Engineer: The target is the flagellar protein FliT from Alcaligenaceae: MLDTPPIVHRYQLIAELSGQMLKLAQANDWDSVISLSRQYCDAVEMLKPLTHLDSGDRAARKTLLTQILDDDARIRNLAAPEMARLGAMLGAMKRHQSVLEAYCNTQPASR

The starting antibody Fv, numbered sequentially along each chain, is: VH: EVQLVQSGPELKKPGASVKVSCKASGYTFTKYSINWVRQAPGQGLEWMGWIVTRTGEPTYADDFKGRFVFSLDTSVSTAYLQISSLKAEDTAVYYCERVIRNSNWGQGTLVTVSS VL: DIQVTQSPSSLSASVGDRVTITCITSTDLFNLLNWYQQKPGKVPKLLISGTSRLQPGVPSRFSGSGSGTDFTLTISSLQPEDVATYYCLQIYRQPDTFGQGTKVEIK

Modelled complex:
Amino acid sequence: MLDTPPIVHRYQLIAELSGQMLKLAQANDWDSVISLSRQYCDAVEMLKPLTHLDSGDRAARKTLLTQILDDDARIRNLAAPEMARLGAMLGAMKRHQSVLEAYCNTQPASR
Amino acid sequence: EVQLVQSGPELKKPGASVKVSCKASGYTFTKYSINWVRQAPGQGLEWMGWIVTRTGEPTYADDFKGRFVFSLDTSVSTAYLQISSLKAEDTAVYYCERVIRNSNWGQGTLVTVSS
Amino acid sequence: DIQVTQSPSSLSASVGDRVTITCITSTDLFNLLNWYQQKPGKVPKLLISGTSRLQPGVPSRFSGSGSGTDFTLTISSLQPEDVATYYCLQIYRQPDTFGQGTKVEIK
């Protein structure tokens, strides 16, 4: 049973996962980063069935999205020497950026 | 190959300060964070925090916010733990650790605080 | 902060016995839990990372399992050199949290 708006709660989970992935990458624990990236991608996929929210939720989502995208960029910079091992993870995270941006910036039903 | 060599044991009085060093070799120091772990006599392991060697940004567990300061000198591949205003309960072995496959621990530094 | 409850605090077993140590956590760790061994007078050593990934050089009698909030280290056939204190460490959310430790002795 959820008491908070589902889309904001989902962005909060995604931001927590990306932050923890960055911490693990800074420790060079790439096995753990890969493992956690599966949860990250699952959480992003769960945005797709959600319906839209009011304007207050949009500001919160933009703040969280900014944090998520910064974490992604920093993870990519740290991952470059490990590309052969990490390619599938980095590709999945990149593909999910479009989903995150679509649900944060524009919701055609509410425009 | 990979080694973390810590400074020797310290005997201090309450109120003094101590600085423990952890010199790394055998790898690129700035690519791996350093954890600090405490073990009081007869007690378990306690995560104190870590420092990101690329940026120098520390994170502390709540019990170690204040008197405990992590720092680096990247020119000599060394991490430091400084403890100020020493108390008897600070008596412990302090470890540095680089976490990676086959994690690497320093040998530990015994800090003894007694009057 | 994530709480980690490790049990038992100590145990005594015979050579060849199966030994099980558990850690229960206050939140899902997404398998981000490590196991450490500290032999008497020695520095800690990582045995298992990410719940079940056995580290190189660690004997195959050690295994890790679990998910969510419930994690287990198993020694399938206890040996004399396994006398040590064992710790789990959650690494999902800082501050990282060690379990209280389990002292394993031979009868």

Every structure and binding outcome here comes from computation rather than measurement.

Is predicted binding lower or higher after VH Y32→D/VH W50→F/VL Y92→K?

Analyst: Far lower. In the starting design, VH Y32 hydrogen-bonds to target N28, VH W50 lies against target K23 and A27, and VL Y92 contacts target E16, Q20 and L36. The variant cannot be placed reliably, and no single replacement can be blamed. The start remains the baseline.

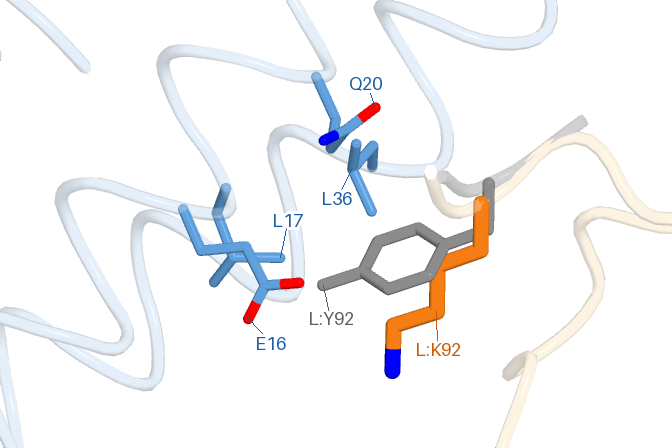
VL Y92→K, laid onto the earlier pose near target E16, Q20 and L36, with the old side chain gray, the new one orange and target residues blue. The close-ups each come from a single predicted structure, whose polar contacts are dashed; only those that persist from model to model count as bonds in the text.

Engineer: Is VH Y32→V expected to keep, gain or lose binding?

Analyst: It is likely to lose binding. The tyrosine in CDR-H1 both rests on target N28 and hydrogen-bonds to it. The new pose is uncertain, but valine is shorter and has no hydroxyl, so it probably cannot fill that role.

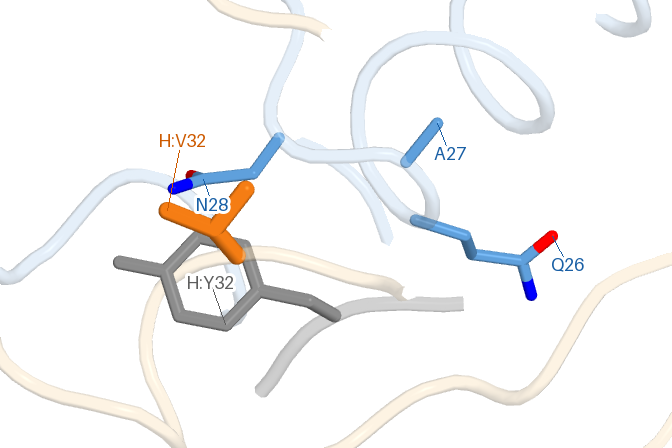
VH Y32→V beside target Q26, A27 and N28.

Engineer: Would VL Y92→K alone bind less well than the baseline?

Analyst: Yes, less well by prediction. This CDR-L3 tyrosine hydrogen-bonds to target E16 and packs against E16, Q20 and L36. Lysine could pair with the glutamate, but it gives up the ring's broad surface, and no dependable pose emerges.

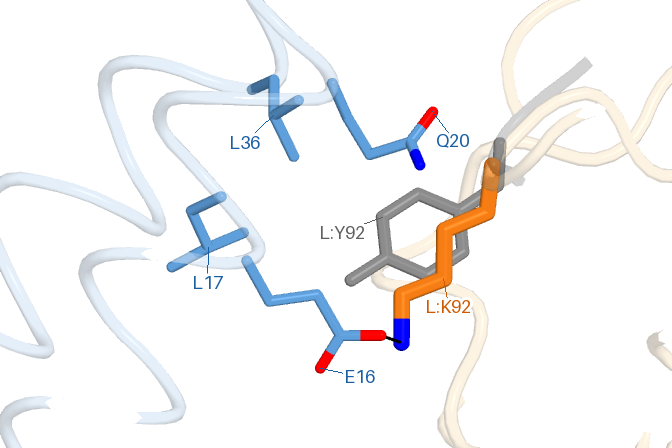
VL Y92→K near target E16, L17, Q20 and L36.

Engineer: Is binding enhanced by VL Q94→D?

Analyst: No, it is predicted to diminish. The glutamine leans on target K23 and hydrogen-bonds to it. Aspartate offers a complementary charge but may be too short for that contact, though the variant's placement is too uncertain to tell.

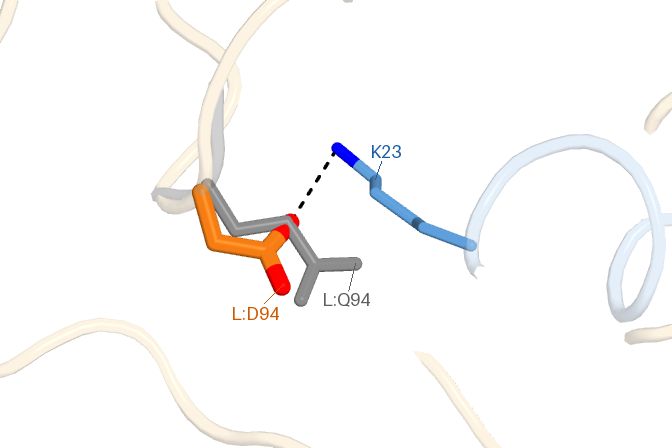
VL Q94→D beside target K23.

Engineer: Is VL Y92→E predicted to bind more strongly?

Analyst: No, it appears to bind far more weakly, with no settled pose. It removes the ring and puts a negative charge where tyrosine bonds to target E16. Repulsion could explain why it fares worse than lysine.

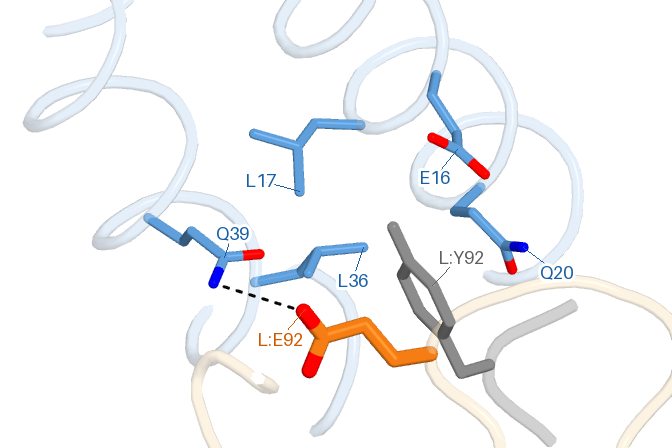
VL Y92→E near target E16, L17, Q20, L36 and Q39.

Engineer: Does VH S33→A/VL Y92→K/VL P95→E bind more tightly or more loosely than the baseline?

Analyst: More tightly, as modelled, and it becomes the baseline. VL K92 forms a salt bridge with target E16, which VL R93 gives up, and a backbone hydrogen bond to target K23. VH A33 loses the serine's hydrogen bond to the target Q26 backbone, while VL E95 only grazes target K23, where proline had no steady contact. Elsewhere, VH E57 pairs with target R74 and VH R101 with target D31.

Since the lysine alone is unfavorable, its companions evidently matter. Removing proline may let CDR-L3 settle differently, but their contributions cannot be separated.

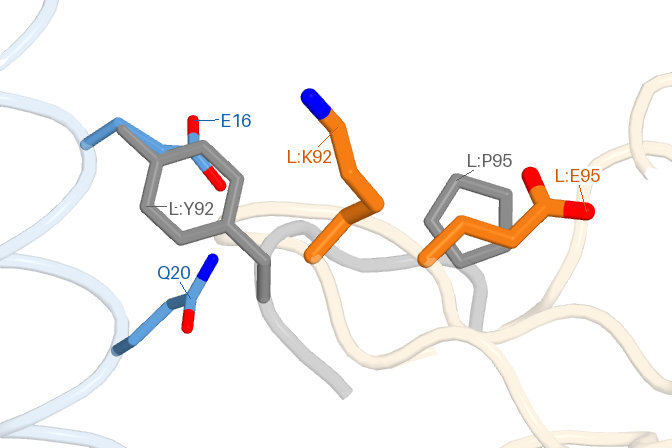
VL Y92→K and VL P95→E with target E16 and Q20, the old binder laid onto the new pose.

Engineer: Is predicted binding lower or higher after VL F30→Y/VL L32→G/VL R93→G?

Analyst: Lower, and the pose changes. In the baseline, VL F30 sits against target L13, L17, Q20, L36 and Q39, while VL R93 bonds to A15 and E16 and forms a salt bridge with D71. Now VL Y30 moves to the arginine's former site and hydrogen-bonds to target D71. Both glycines make only faint contact, as VL L32 already did. Losing the salt bridge and leaving the leucine patch may both contribute.

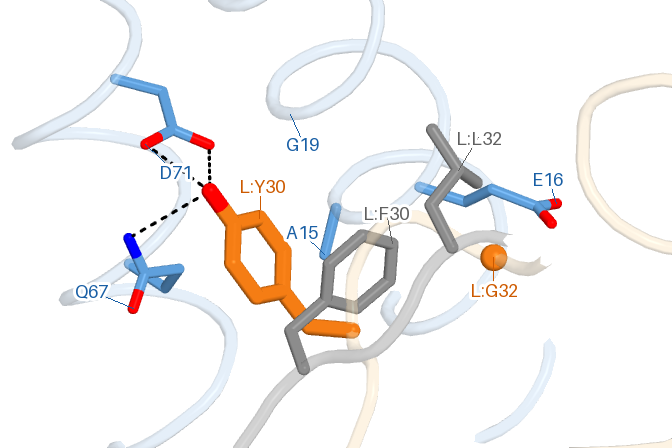
VL F30→Y and VL L32→G with target A15, E16, G19, Q67 and D71, the old binder laid onto the new pose.

Engineer: Is VL L29→I expected to keep, gain or lose binding?

Analyst: It is likely to lose a great deal. This CDR-L1 leucine nestles against target Q12 and L13. Isoleucine is similarly hydrophobic but branches closer to the backbone, which may spoil the fit or reshape the loop. No reliable pose is available to confirm that.

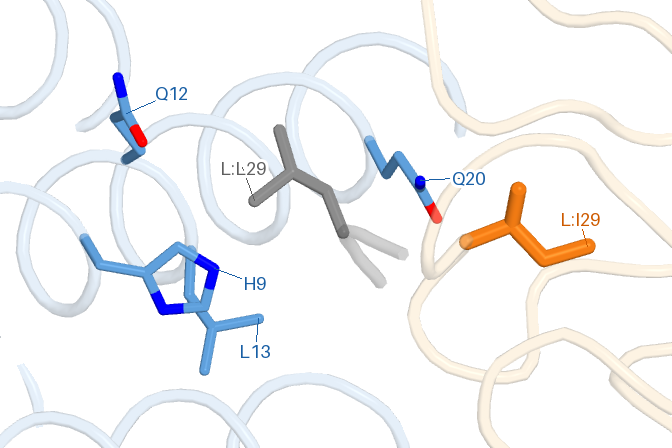
VL L29→I, laid onto the earlier pose near target H9, Q12, L13 and Q20.

Engineer: Would VH V99→I/VL F30→Y/VL L32→D bind less well than the baseline?

Analyst: No, about as well by prediction. VL Y30 keeps the phenylalanine's contacts with target L17, Q20 and L36, though not L13 or Q39. VH 99 and VL 32 only brush the target before and after, and VH R101 gains a salt bridge with target D29. Tyrosine can thus occupy the leucine patch in this combination, but the baseline stays.

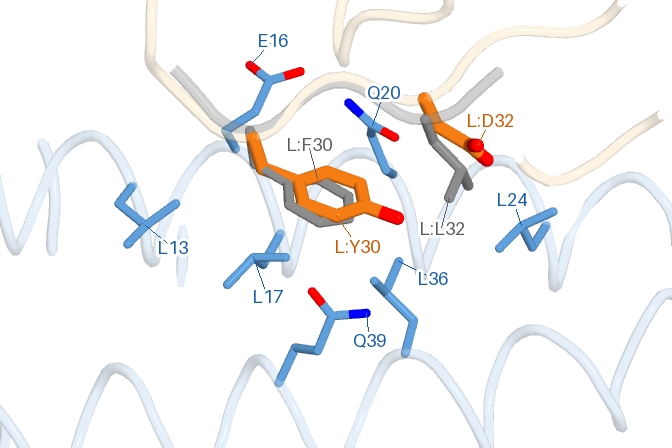
VL F30→Y and VL L32→D near target L13, L17, Q20, L24, L36 and Q39.

Engineer: Is binding enhanced by VH Y32→D/VH I100→V/VL D96→P?

Analyst: No, it is predicted to fall sharply, and the placement becomes unreliable. The variant removes both the tyrosine that holds target N28 and the aspartate that pairs with target K23. VH I100 only skims target A27, so the other replacements seem likelier causes, although none is isolated.

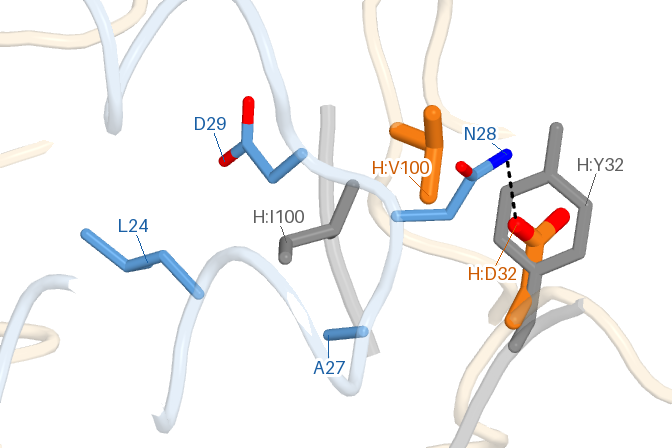
VH Y32→D and VH I100→V near target L24, A27, N28 and D29.

Engineer: Is VL R53→H predicted to bind more strongly?

Analyst: No, it appears to bind far more weakly. This CDR-L2 arginine hydrogen-bonds to target S32, next to the acidic D29 and D31. Histidine is shorter and mostly neutral, so reach and charge may both suffer, though its pose is unresolved.

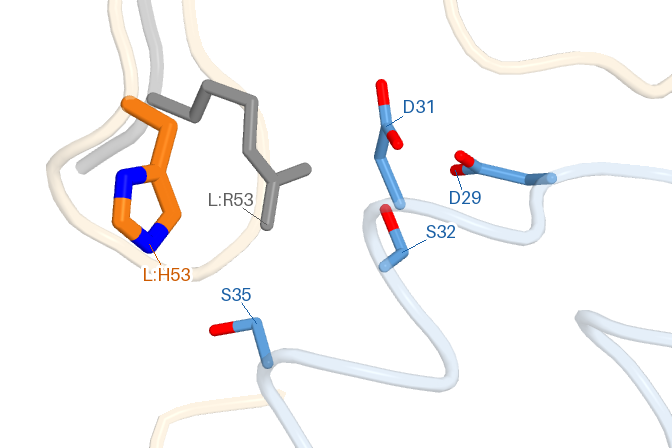
VL R53→H, laid onto the earlier pose near target D29, D31, S32 and S35.

Engineer: Does VL K92→M bind more tightly or more loosely than the baseline?

Analyst: Far more loosely, as modelled, with no trustworthy pose. Methionine is long and flexible like lysine, but cannot form the salt bridge with target E16. That suggests the charge matters in this baseline.

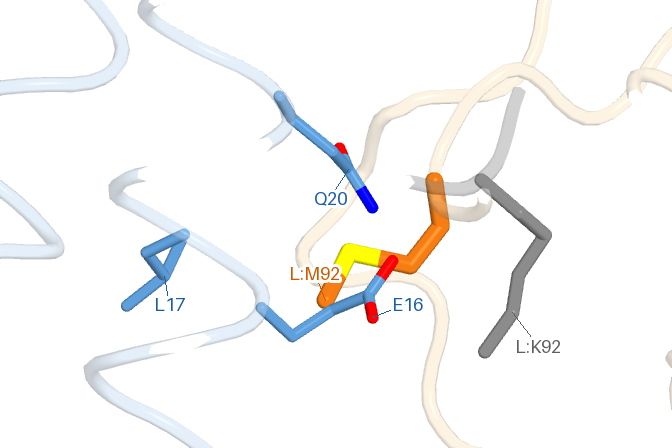
VL K92→M, laid onto the earlier pose near target E16, L17 and Q20.

Engineer: Is predicted binding lower or higher after VL D96→W?

Analyst: Far lower. A bulky, neutral ring replaces the CDR-L3 aspartate that pairs with target K23. The variant has no clear placement, so the cause could be lost charge, crowding or both.

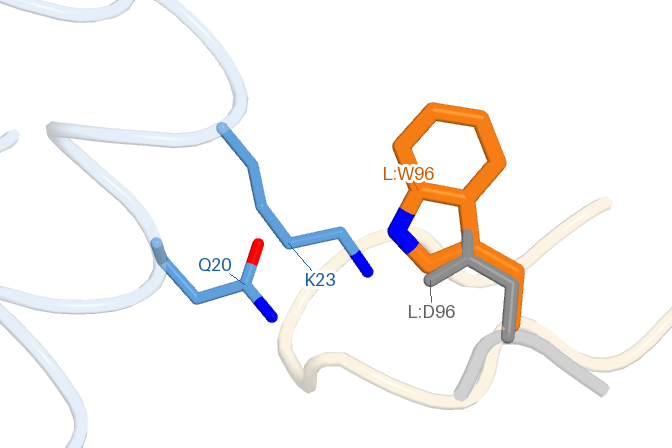
VL D96→W beside target Q20 and K23.

Engineer: Is the reversion VL K92→Y expected to keep, gain or lose binding?

Analyst: It is likely to lose heavily. Tyrosine cannot reproduce the salt bridge with target E16, and no firm pose emerges. In the starting design it outperforms lysine, so the preference here evidently depends on VH A33, VL E95 or both.

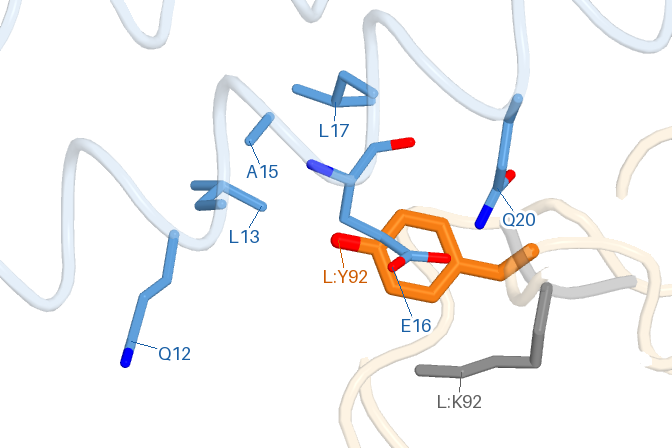
VL K92→Y, laid onto the earlier pose near target Q12, L13, A15, E16, L17 and Q20.

Engineer: Would VL R93→M bind less well than the baseline?

Analyst: Yes, far less well by prediction. The arginine lies along target G19 and Q67, hydrogen-bonds to the A15 backbone and pairs with D71. Methionine's position is uncertain, but its side chain can supply neither polar interaction, which probably explains the loss.

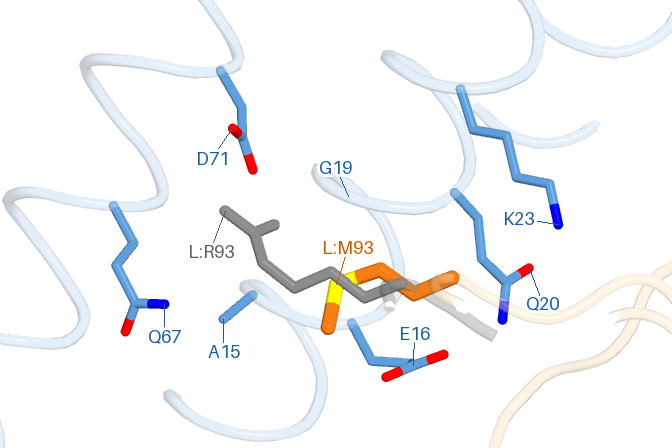
VL R93→M among target A15, E16, G19, Q20, K23, Q67 and D71.

Engineer: Is binding enhanced by VL Q94→D on the current baseline?

Analyst: Yes, it is predicted to be enhanced, and this becomes the baseline. Unlike in the starting design, the glutamine has no steady target contact to lose. Aspartate has none either, but VL R93 gains packing against target A15 and E16, and VH K31 against target N28. The benefit may be indirect, through loop shape, as the position's own contacts do not explain it.

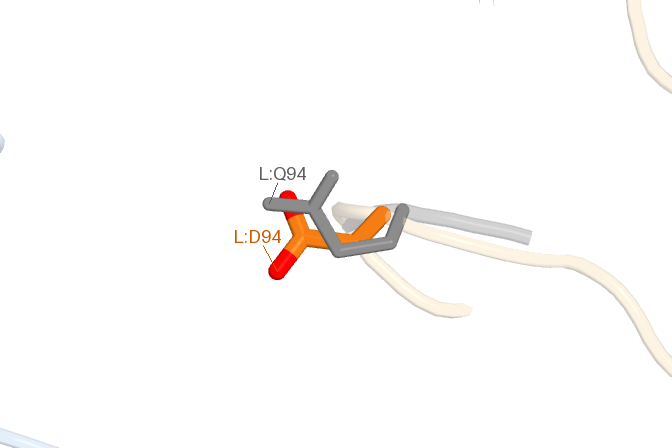
VL Q94→D, with no target residue close enough to be drawn.

Engineer: Is VL L32→F predicted to bind more strongly?

Analyst: No, it appears to bind more weakly. Leucine contacts target L36, and phenylalanine extends this to L24 and S32. However, VL K92 loses its packing on target E16, VL R93 on A15, and VH K31 on N28. The larger ring may nudge the binder away from more useful contacts.

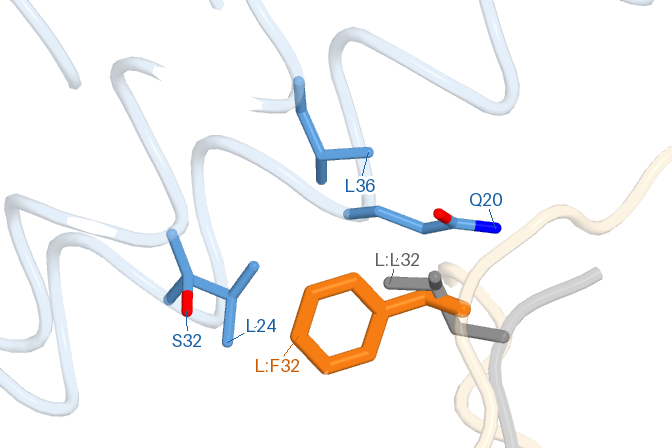
VL L32→F near target Q20, L24, S32 and L36.

Engineer: Does VH I100→Y bind more tightly or more loosely than the baseline?

Analyst: More tightly, as modelled, so it is carried forward. The CDR-H3 isoleucine hardly reaches target A27, whereas tyrosine packs against both A27 and K23. The ring plausibly fills spare room over the small alanine and along the lysine's hydrocarbon stem.

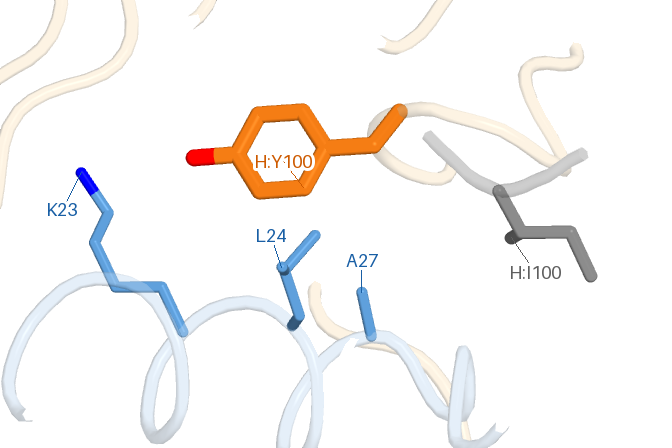
VH I100→Y beside target K23, L24 and A27.

Engineer: Which design is best overall?

Analyst: The one carrying VH S33→A/VH I100→Y/VL Y92→K/VL Q94→D/VL P95→E. It is predicted to bind far better than the start, with moderate confidence in its interface. Its sequence is: VH: EVQLVQSGPELKKPGASVKVSCKASGYTFTKYAINWVRQAPGQGLEWMGWIVTRTGEPTYADDFKGRFVFSLDTSVSTAYLQISSLKAEDTAVYYCERVYRNSNWGQGTLVTVSS VL: DIQVTQSPSSLSASVGDRVTITCITSTDLFNLLNWYQQKPGKVPKLLISGTSRLQPGVPSRFSGSGSGTDFTLTISSLQPEDVATYYCLQIKRDEDTFGQGTKVEIK

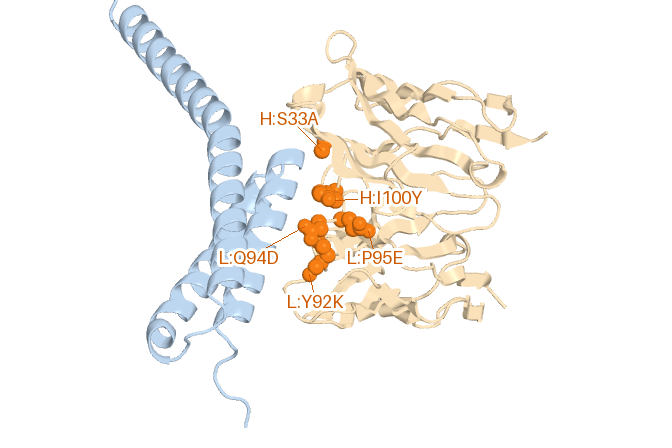
The whole final complex, with the target pale blue, the binder pale orange and side chains that differ from the start as orange spheres.

Engineer: What does this target want from a binder?

Analyst: The predictions favor complementary charges in CDR-L3: VL K92 for target E16, VL R93 for target D71 and VL D96 for target K23. They also favor arginine at VL 53, leucine at VL 29 against target Q12 and L13, and an aromatic ring at VL 30 over target L17 and L36. In VH, tyrosines suit position 32, against target N28, and position 100, against target K23 and A27.

They disfavor removing those charges, shrinking VH Y32, swapping VL L29 for isoleucine or enlarging VL L32 to phenylalanine. Context matters too: VL K92 and VL D94 each lower predicted binding alone in the starting design, yet are favored once VH A33 and VL E95 are present.